# A nanobody against Dictyostelium glycoprotein 24A

A phenylalanine set in a proline-rich loop is the most distinctive residue of this site on glycoprotein 24A from Dictyostelium discoideum. Beside that loop lie several strands and a cluster of acidic side chains.

Target sequence: MVDLKITLVNEDGESTISGKGHPLPAPLIFPPIYIFRFTQYQTEGKLWDKNEFQIKSGKIEFDGEEYDIPESKGTWSKDDEENAIDVNLHLFRPPEKFFPKN

Starting nanobody sequence: QVQLQESGGGLVQAGGSLRLSCAASGTISRIILMGWYRQAPGKEREFVATIFRNGLAFYADSVKGRFTISRDNAKNTVYLQMNSLKPEDTAVYYCAVLVLERGRHPRLFDYWGQGTQVTVSS

Structure prediction before any mutation:
Amino acid sequence: MVDLKITLVNEDGESTISGKGHPLPAPLIFPPIYIFRFTQYQTEGKLWDKNEFQIKSGKIEFDGEEYDIPESKGTWSKDDEENAIDVNLHLFRPPEKFFPKN
Amino acid sequence: QVQLQESGGGLVQAGGSLRLSCAASGTISRIILMGWYRQAPGKEREFVATIFRNGLAFYADSVKGRFTISRDNAKNTVYLQMNSLKPEDTAVYYCAVLVLERGRHPRLFDYWGQGTQVTVSS
């Protein structure tokens, strides 16, 4: 089941991550920390070969809608304890609807 | 609760160097990143550098190449080596951590130090 798909384009082509994904709610005091936690994920493309990457363009697909990711950069890391991947997008502040409901 | 203790600030001439330290104590098991932010008089607090538990670091464009963040996971301490300092780097520097609260509704909480003054004279 795929709740969230992120597509990122750099000079090496297109790369994707999809799965059960949501942003981590965080205090919004400084903007470069917008972390998306993915479980049950699949990744494709060469961007994931490095933990820090440049983004020429990208998009997020959620609930039948698309959102543009501007030219920027990002990082990712693996949480082996919970089999999760955290993707940090520095210039994409997640809309409120992306957060899990109570 | 997480408590943060900064040290290493002071007065330095332009072109000089300083090393900041910040030690975390308390309920530290879920610190996912540690970082440094700064606030100059009359300005908003701005991002300087962060480092994830696995050592991956990220920098503001204004300090990239001059500042280096590092951490010692055994001591739960983060360091900021500041080289080639400019008067524009004058600010109160704050250590901050983001802690992951796991469970049904995972979320991040921030904890902040008291700040340490860095003054760069021309």

All structures here are computed rather than measured, as is every judgment that a mutation strengthens, weakens or preserves binding. Residues are numbered sequentially along each chain, without an antibody numbering scheme. Each mutant is compared with the parent sequence, meaning the best design so far, and only a mutant that improves on it is carried forward.

## 1. Leucine in place of Phe58, phenylalanine in place of Pro106

Following these two mutations, the nanobody is predicted to bind more weakly. In the parent sequence, Phe58 of CDR2 rests against the target's Lys73 and His90, and Pro106 of CDR3 against its Leu24. The mutant has no reliable modeled pose, and neither mutation can be blamed alone.

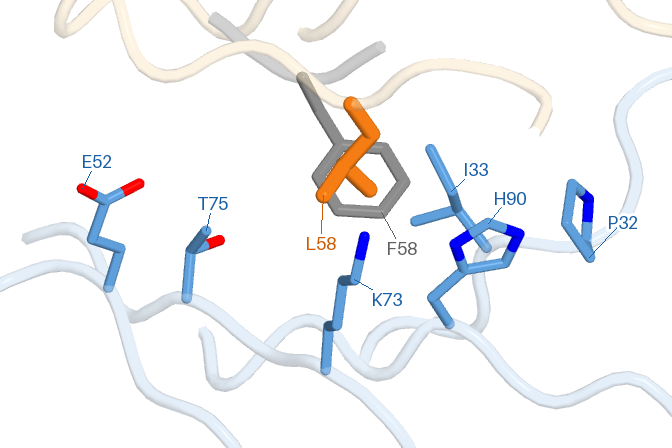
Leucine (orange) in place of Phe58 (gray), with target residues including Lys73 and His90 in blue. Each close-up shows one of several predicted models, with close polar atoms joined by dashes; the description keeps to bonds found in a majority of the models.

## 2. Isoleucine in place of Leu33

When this CDR1 mutation is modeled, the complex is destabilized. The binder's Leu33 lies against the target's Ile33, but the mutant cannot be placed with confidence. Isoleucine is just as hydrophobic and branches closer to the backbone, so shape may be what matters.

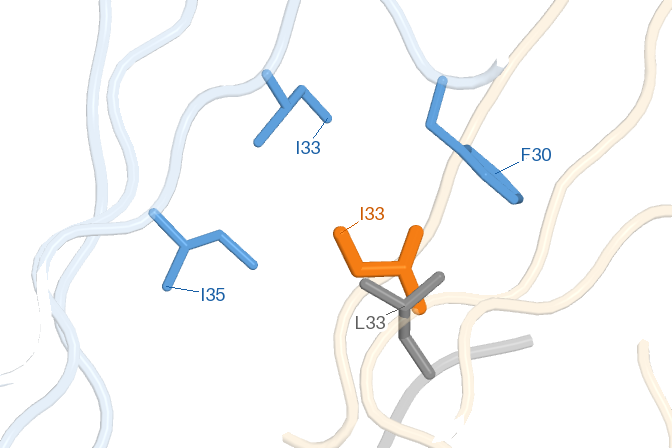
Isoleucine in place of the binder's Leu33, with target Phe30, Ile33 and Ile35.

## 3. Phenylalanine in place of Leu100

The binder is altered by an aromatic ring in CDR3, and its predicted grip is thereby loosened. Leu100 makes a hydrophobic contact with the target's Leu24. A larger, flatter side chain may fit less well there, although the mutant's contacts are too uncertain to confirm this.

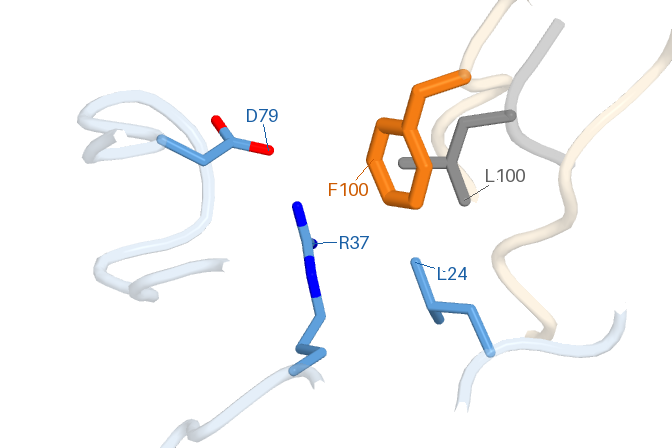
Phenylalanine in place of Leu100, with target Leu24, Arg37 and Asp79.

## 4. Phenylalanine in place of Leu33

Following this mutation, computed binding is reduced. No trustworthy pose shows what becomes of the contact with the target's Ile33. Both an isomer of leucine and a larger ring fall short, suggesting that hydrophobicity alone is not enough here.

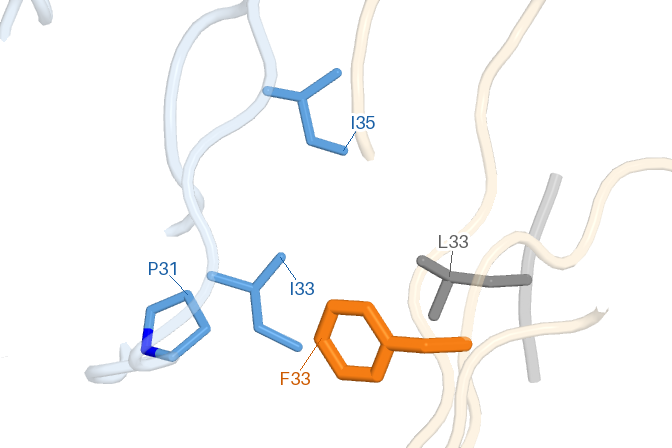
Phenylalanine in place of Leu33, with target Pro31, Ile33 and Ile35.

## 5. Glutamate in place of Arg102, methionine in place of Pro106

Following this pair of CDR3 mutations, the nanobody is expected to bind more weakly. Arg102 forms salt bridges with the target's Asp79 and Glu81, which a glutamate would probably repel. Losing Pro106, beside the target's Leu24, may also relax the loop. The mutant's pose is uncertain, and the two effects cannot be separated.

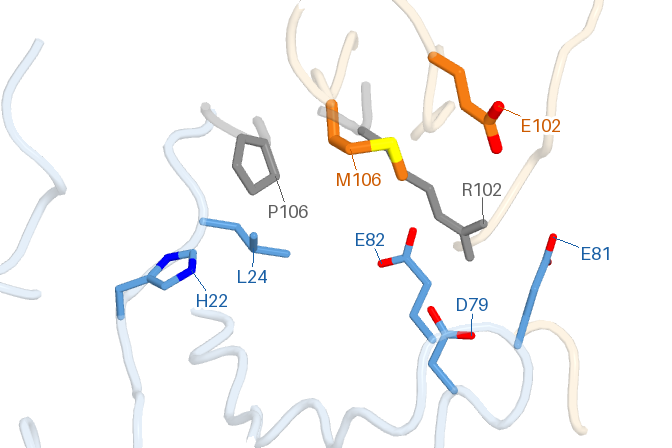
Glutamate in place of Arg102 and methionine in place of Pro106, overlaid on the parent pose with target Leu24, Asp79 and Glu81.

## 6. Valine in place of Leu56

When this CDR2 mutation is modeled, the complex is stabilized. Leu56 touches only the target's Thr75, whereas valine also meets its Asn51 and Glu52. Nearby, the binder's Phe52 gains contact with Thr75, and its Asn54 forms hydrogen bonds to the target's Thr75 and the backbone of Trp76. The shorter side chain appears to let CDR2 settle closer to the strands. Val56 joins the parent sequence.

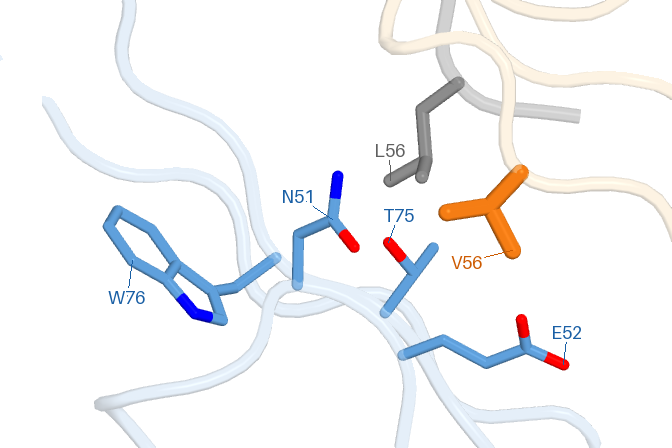
Valine in place of Leu56, with target Asn51, Glu52, Thr75 and Trp76.

## 7. Arginine in place of Leu108

The binder is altered by a positive charge in CDR3, which greatly loosens its predicted grip. Leu108 sits among the target's Leu24, Ala26 and Ile35. The mutant yields no dependable pose, but these nonpolar side chains would presumably offer nothing to compensate for burying a charge.

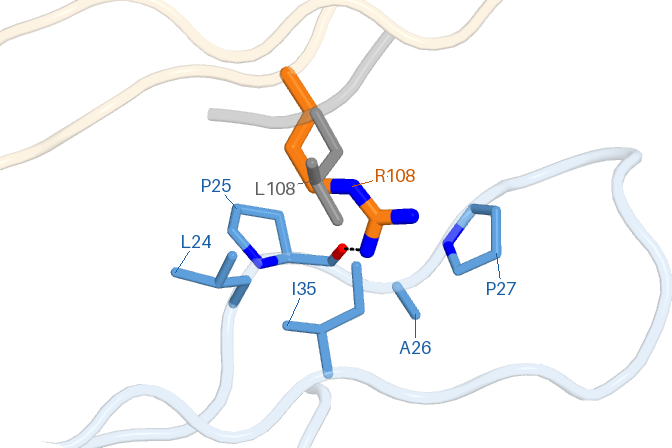
Arginine in place of Leu108, with target Leu24, Ala26 and Ile35.

## 8. Isoleucine in place of Leu98

Following this CDR3 mutation, predicted binding is sharply reduced. Leu98 only grazes the target's Pro27 and Ile35, while isoleucine rests against its Ile29. These contacts do not explain so large a loss.

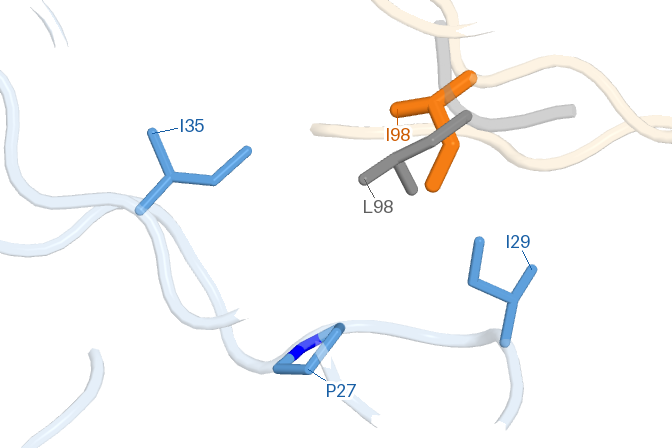
Isoleucine in place of Leu98, with target Pro27, Ile29 and Ile35.

## 9. Isoleucine in place of Phe52, tryptophan in place of Asp110

Following these mutations, the nanobody is predicted to bind more weakly. Phe52 spans the target's Ile33, Thr75 and Asn88, and isoleucine retains only Thr75. Tryptophan simply meets the target's Pro27, as aspartate does. The binder's Leu33, Asn54 and Val56 also lose contacts. The missing ring at position 52 is a plausible cause, though it is not tested alone.

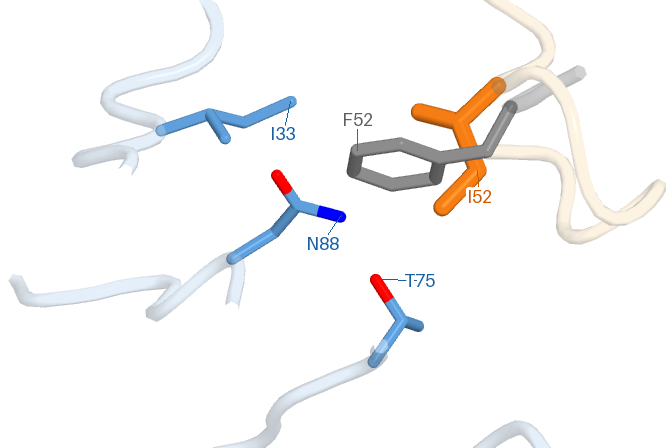
Isoleucine in place of Phe52, with target Ile33, Thr75 and Asn88.

## 10. Glutamate in place of Arg102

When this charge reversal is modeled alone, the complex is destabilized. In the current parent sequence, Arg102 forms salt bridges with the target's Glu81 and Glu82. Glutamate gives these up and puts a negative charge near Glu82, while the binder's Leu33, Asn54 and Val56 lose contacts farther away. The acidic loop seems to favor a positive partner.

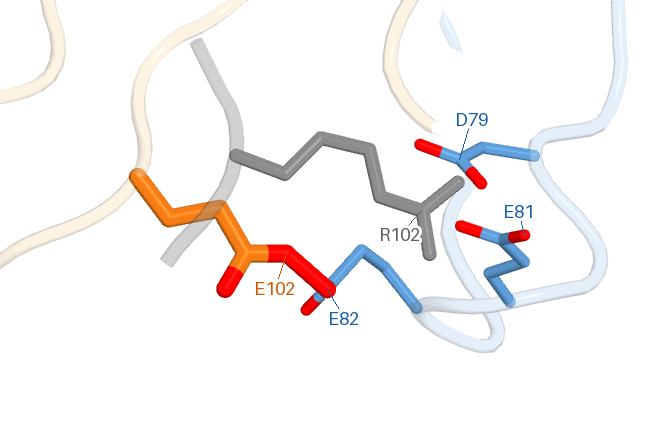
Glutamate in place of Arg102, with target Asp79, Glu81 and Glu82.

## 11. Aspartate in place of Asn54, tyrosine in place of Phe58

The binder is altered by two CDR2 mutations, and its computed grip is thereby much loosened. Asn54 hydrogen-bonds to the target's Thr75 and the Trp76 backbone, while Phe58 covers the target's Lys73, Gly74 and His90. Aspartate lacks the amide's hydrogen bond donor, and tyrosine adds a hydroxyl that needs room and a partner. Either could be costly, but no reliable pose is available to inspect.

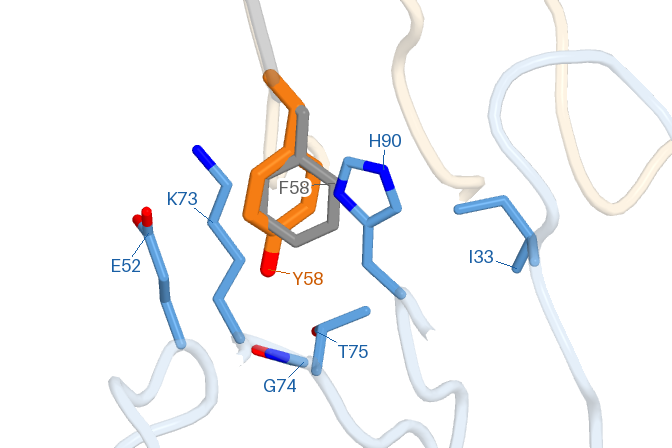
Tyrosine in place of Phe58, overlaid on the parent pose with target Lys73, Gly74 and His90.

## 12. Tyrosine in place of Leu98

Following this mutation, predicted binding is enhanced. Where leucine makes only glancing contact, tyrosine lies against both Pro27 and Ile29 of the target. The binder's Leu33 and Arg107 gain contacts with the target's Ile29 and Pro25, respectively, and its Lys64 no longer sits near the like charge of target Lys73. Aromatic rings often pair well with proline, and tyrosine may succeed by spanning both residues where isoleucine reaches only Ile29. Tyr98 is carried forward.

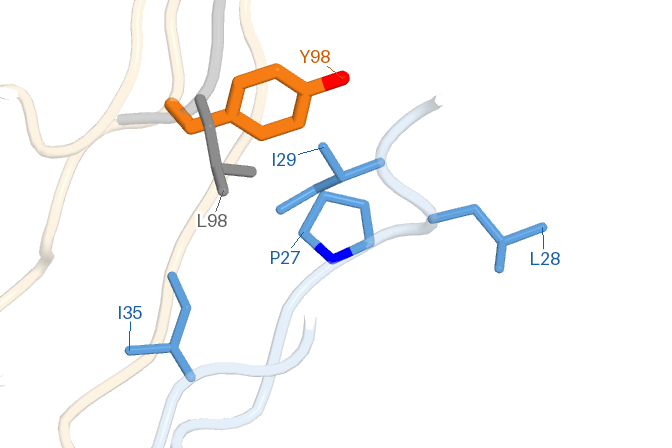
Tyrosine in place of Leu98, with target Pro27, Ile29 and Ile35.

## 13. Isoleucine in place of Leu33, serine in place of Phe58

Following these mutations, the nanobody is expected to bind more weakly. Leu33 rests on the target's Ile29, which isoleucine merely brushes. Serine loses the ring's contacts with the target's Lys73 and His90, and the binder's Phe52 packing and Asn54 hydrogen bond to target Thr75 also go. Both mutations may contribute, since this isoleucine is unfavorable alone in mutant 2.

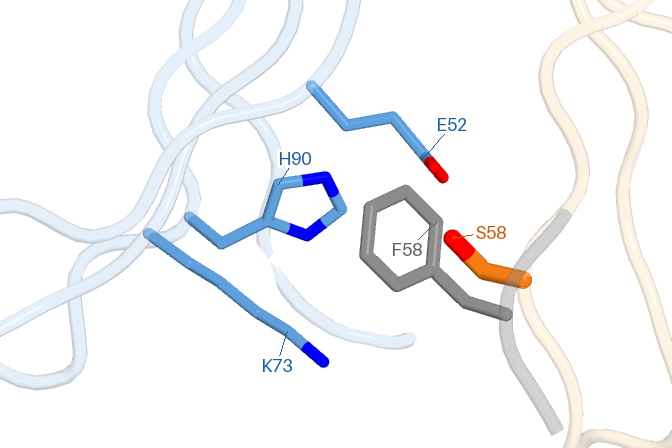
Serine in place of Phe58, with target Glu52, Lys73 and His90.

## 14. Tyrosine in place of Arg30, arginine in place of Thr50

When these mutations are modeled together, the complex is stabilized. Thr50 of CDR2 scarcely reaches the target's Phe30, the phenylalanine of the proline-rich loop. Arginine hydrogen-bonds to the backbone of both Phe30 and Pro31 and lies against that proline; its long side chain carries several donors suited to backbone carbonyls.

In CDR1, Tyr30 keeps contact with the target's Asp79 but gives up salt bridges to Asp79 and Glu81. The binder's Tyr37 also stops packing against target Phe30. The new hydrogen bonds may outweigh these losses, but the gain belongs to the pair, and both enter the parent sequence.

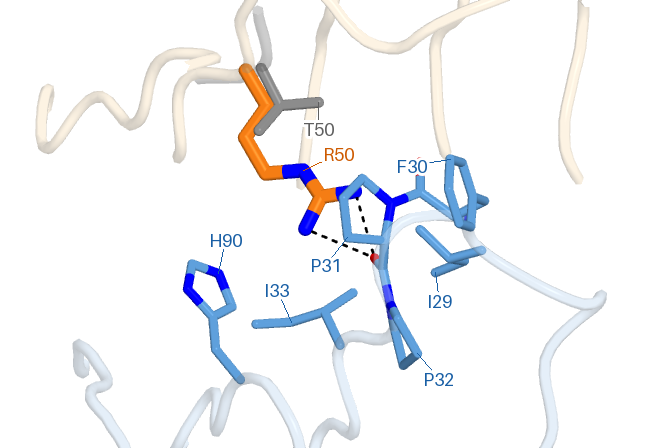
Arginine in place of Thr50, with target Phe30, Pro31 and His90.

## 15. Threonine in place of both Arg102 and Pro106

The binder is altered by two threonines in CDR3, loosening its predicted grip. Salt bridges from Arg102 to the target's Asp79, Glu81 and Glu82 vanish, and position 106 now only skims the target's His22 and Leu24. The binder's Leu100 gains contact with target Arg37, but its Tyr98, Arg107 and Leu108 lose contacts along the proline-rich loop. Lost charge and altered loop shape could both matter.

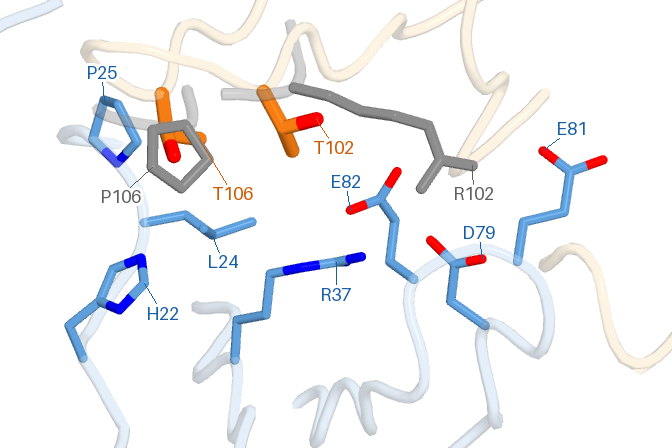
Threonine in place of Arg102 and Pro106, with target His22, Leu24, Asp79, Glu81 and Glu82.

## 16. Lysine in place of Arg50

Following this mutation, computed binding is reduced. Lysine keeps the hydrogen bond to the target's Pro31 backbone and adds one to His90, but loses the bond to Phe30. Despite some new packing elsewhere, the binder's Arg102 loses its salt bridge to target Glu82, and its Leu108 loses a backbone hydrogen bond to target Pro25. Charge is unchanged, so arginine's ability to bridge neighboring carbonyls probably matters.

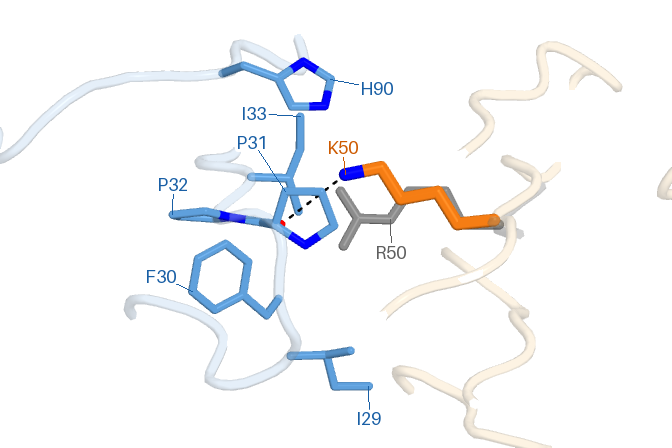
Lysine in place of Arg50, with target Phe30, Pro31 and His90.

## 17. Glycine in place of Arg50, serine in place of Asp110

Following these mutations, the nanobody is predicted to bind far more weakly. Glycine makes no lasting contact, forfeiting the hydrogen bonds to the target's Phe30 and Pro31, while serine preserves contact with its Pro27. The binder's Ile32 and Phe47 gain contacts, but its Phe58, Arg102 and Arg107 lose some. Removing arginine is the likelier cause, although serine's share is unknown.

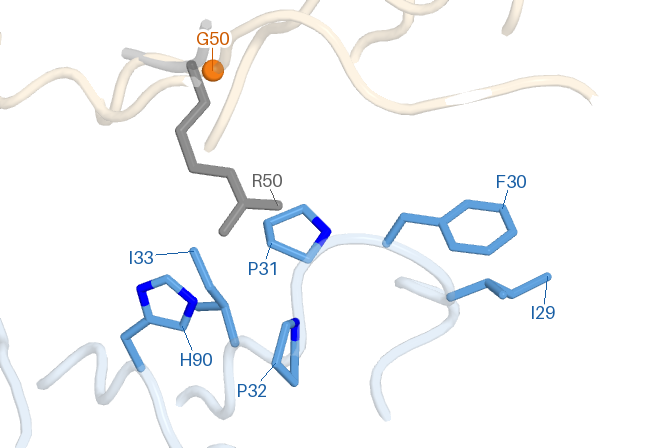
Glycine in place of Arg50, with target Phe30, Pro31 and His90.

## What this target wants from a binder

The best design is mutant 14, which carries Tyr30, Arg50, Val56 and Tyr98. It is predicted to bind far better than the starting nanobody, and its interface is modeled with confidence.

Final sequence: QVQLQESGGGLVQAGGSLRLSCAASGTISYIILMGWYRQAPGKEREFVARIFRNGVAFYADSVKGRFTISRDNAKNTVYLQMNSLKPEDTAVYYCAVYVLERGRHPRLFDYWGQGTQVTVSS

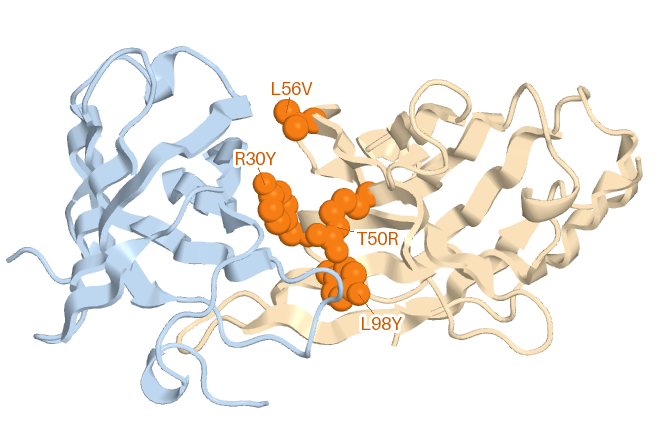
The final complex, with the target in pale blue, the binder in pale orange and side chains that differ from the start as orange spheres.

Along the target's proline-rich loop, the predictions favor a binder that combines close packing with hydrogen bonds to the backbone. That means tyrosine at 98, leucines at 33, 100 and 108, and arginine at 50. The binder's Tyr30 and Pro106 belong to the best design too, but neither is tested alone.

Against the target's strands, the favored CDR2 has a compact valine at 56. It also retains the hydrogen-bonding Asn54 and the rings of Phe52 and Phe58, though the evidence for these comes from double mutants. Facing the acidic loop, the predictions favor arginine at binder position 102.

The same predictions argue against a negative charge at 102, arginine in the hydrophobic contact at 108, and phenylalanine at 33 or 100. Even conservative mutations deserve caution: isoleucine at 33 or 98 and lysine at 50 all weaken modeled binding, suggesting that this target selects for side-chain shape as well as chemical class.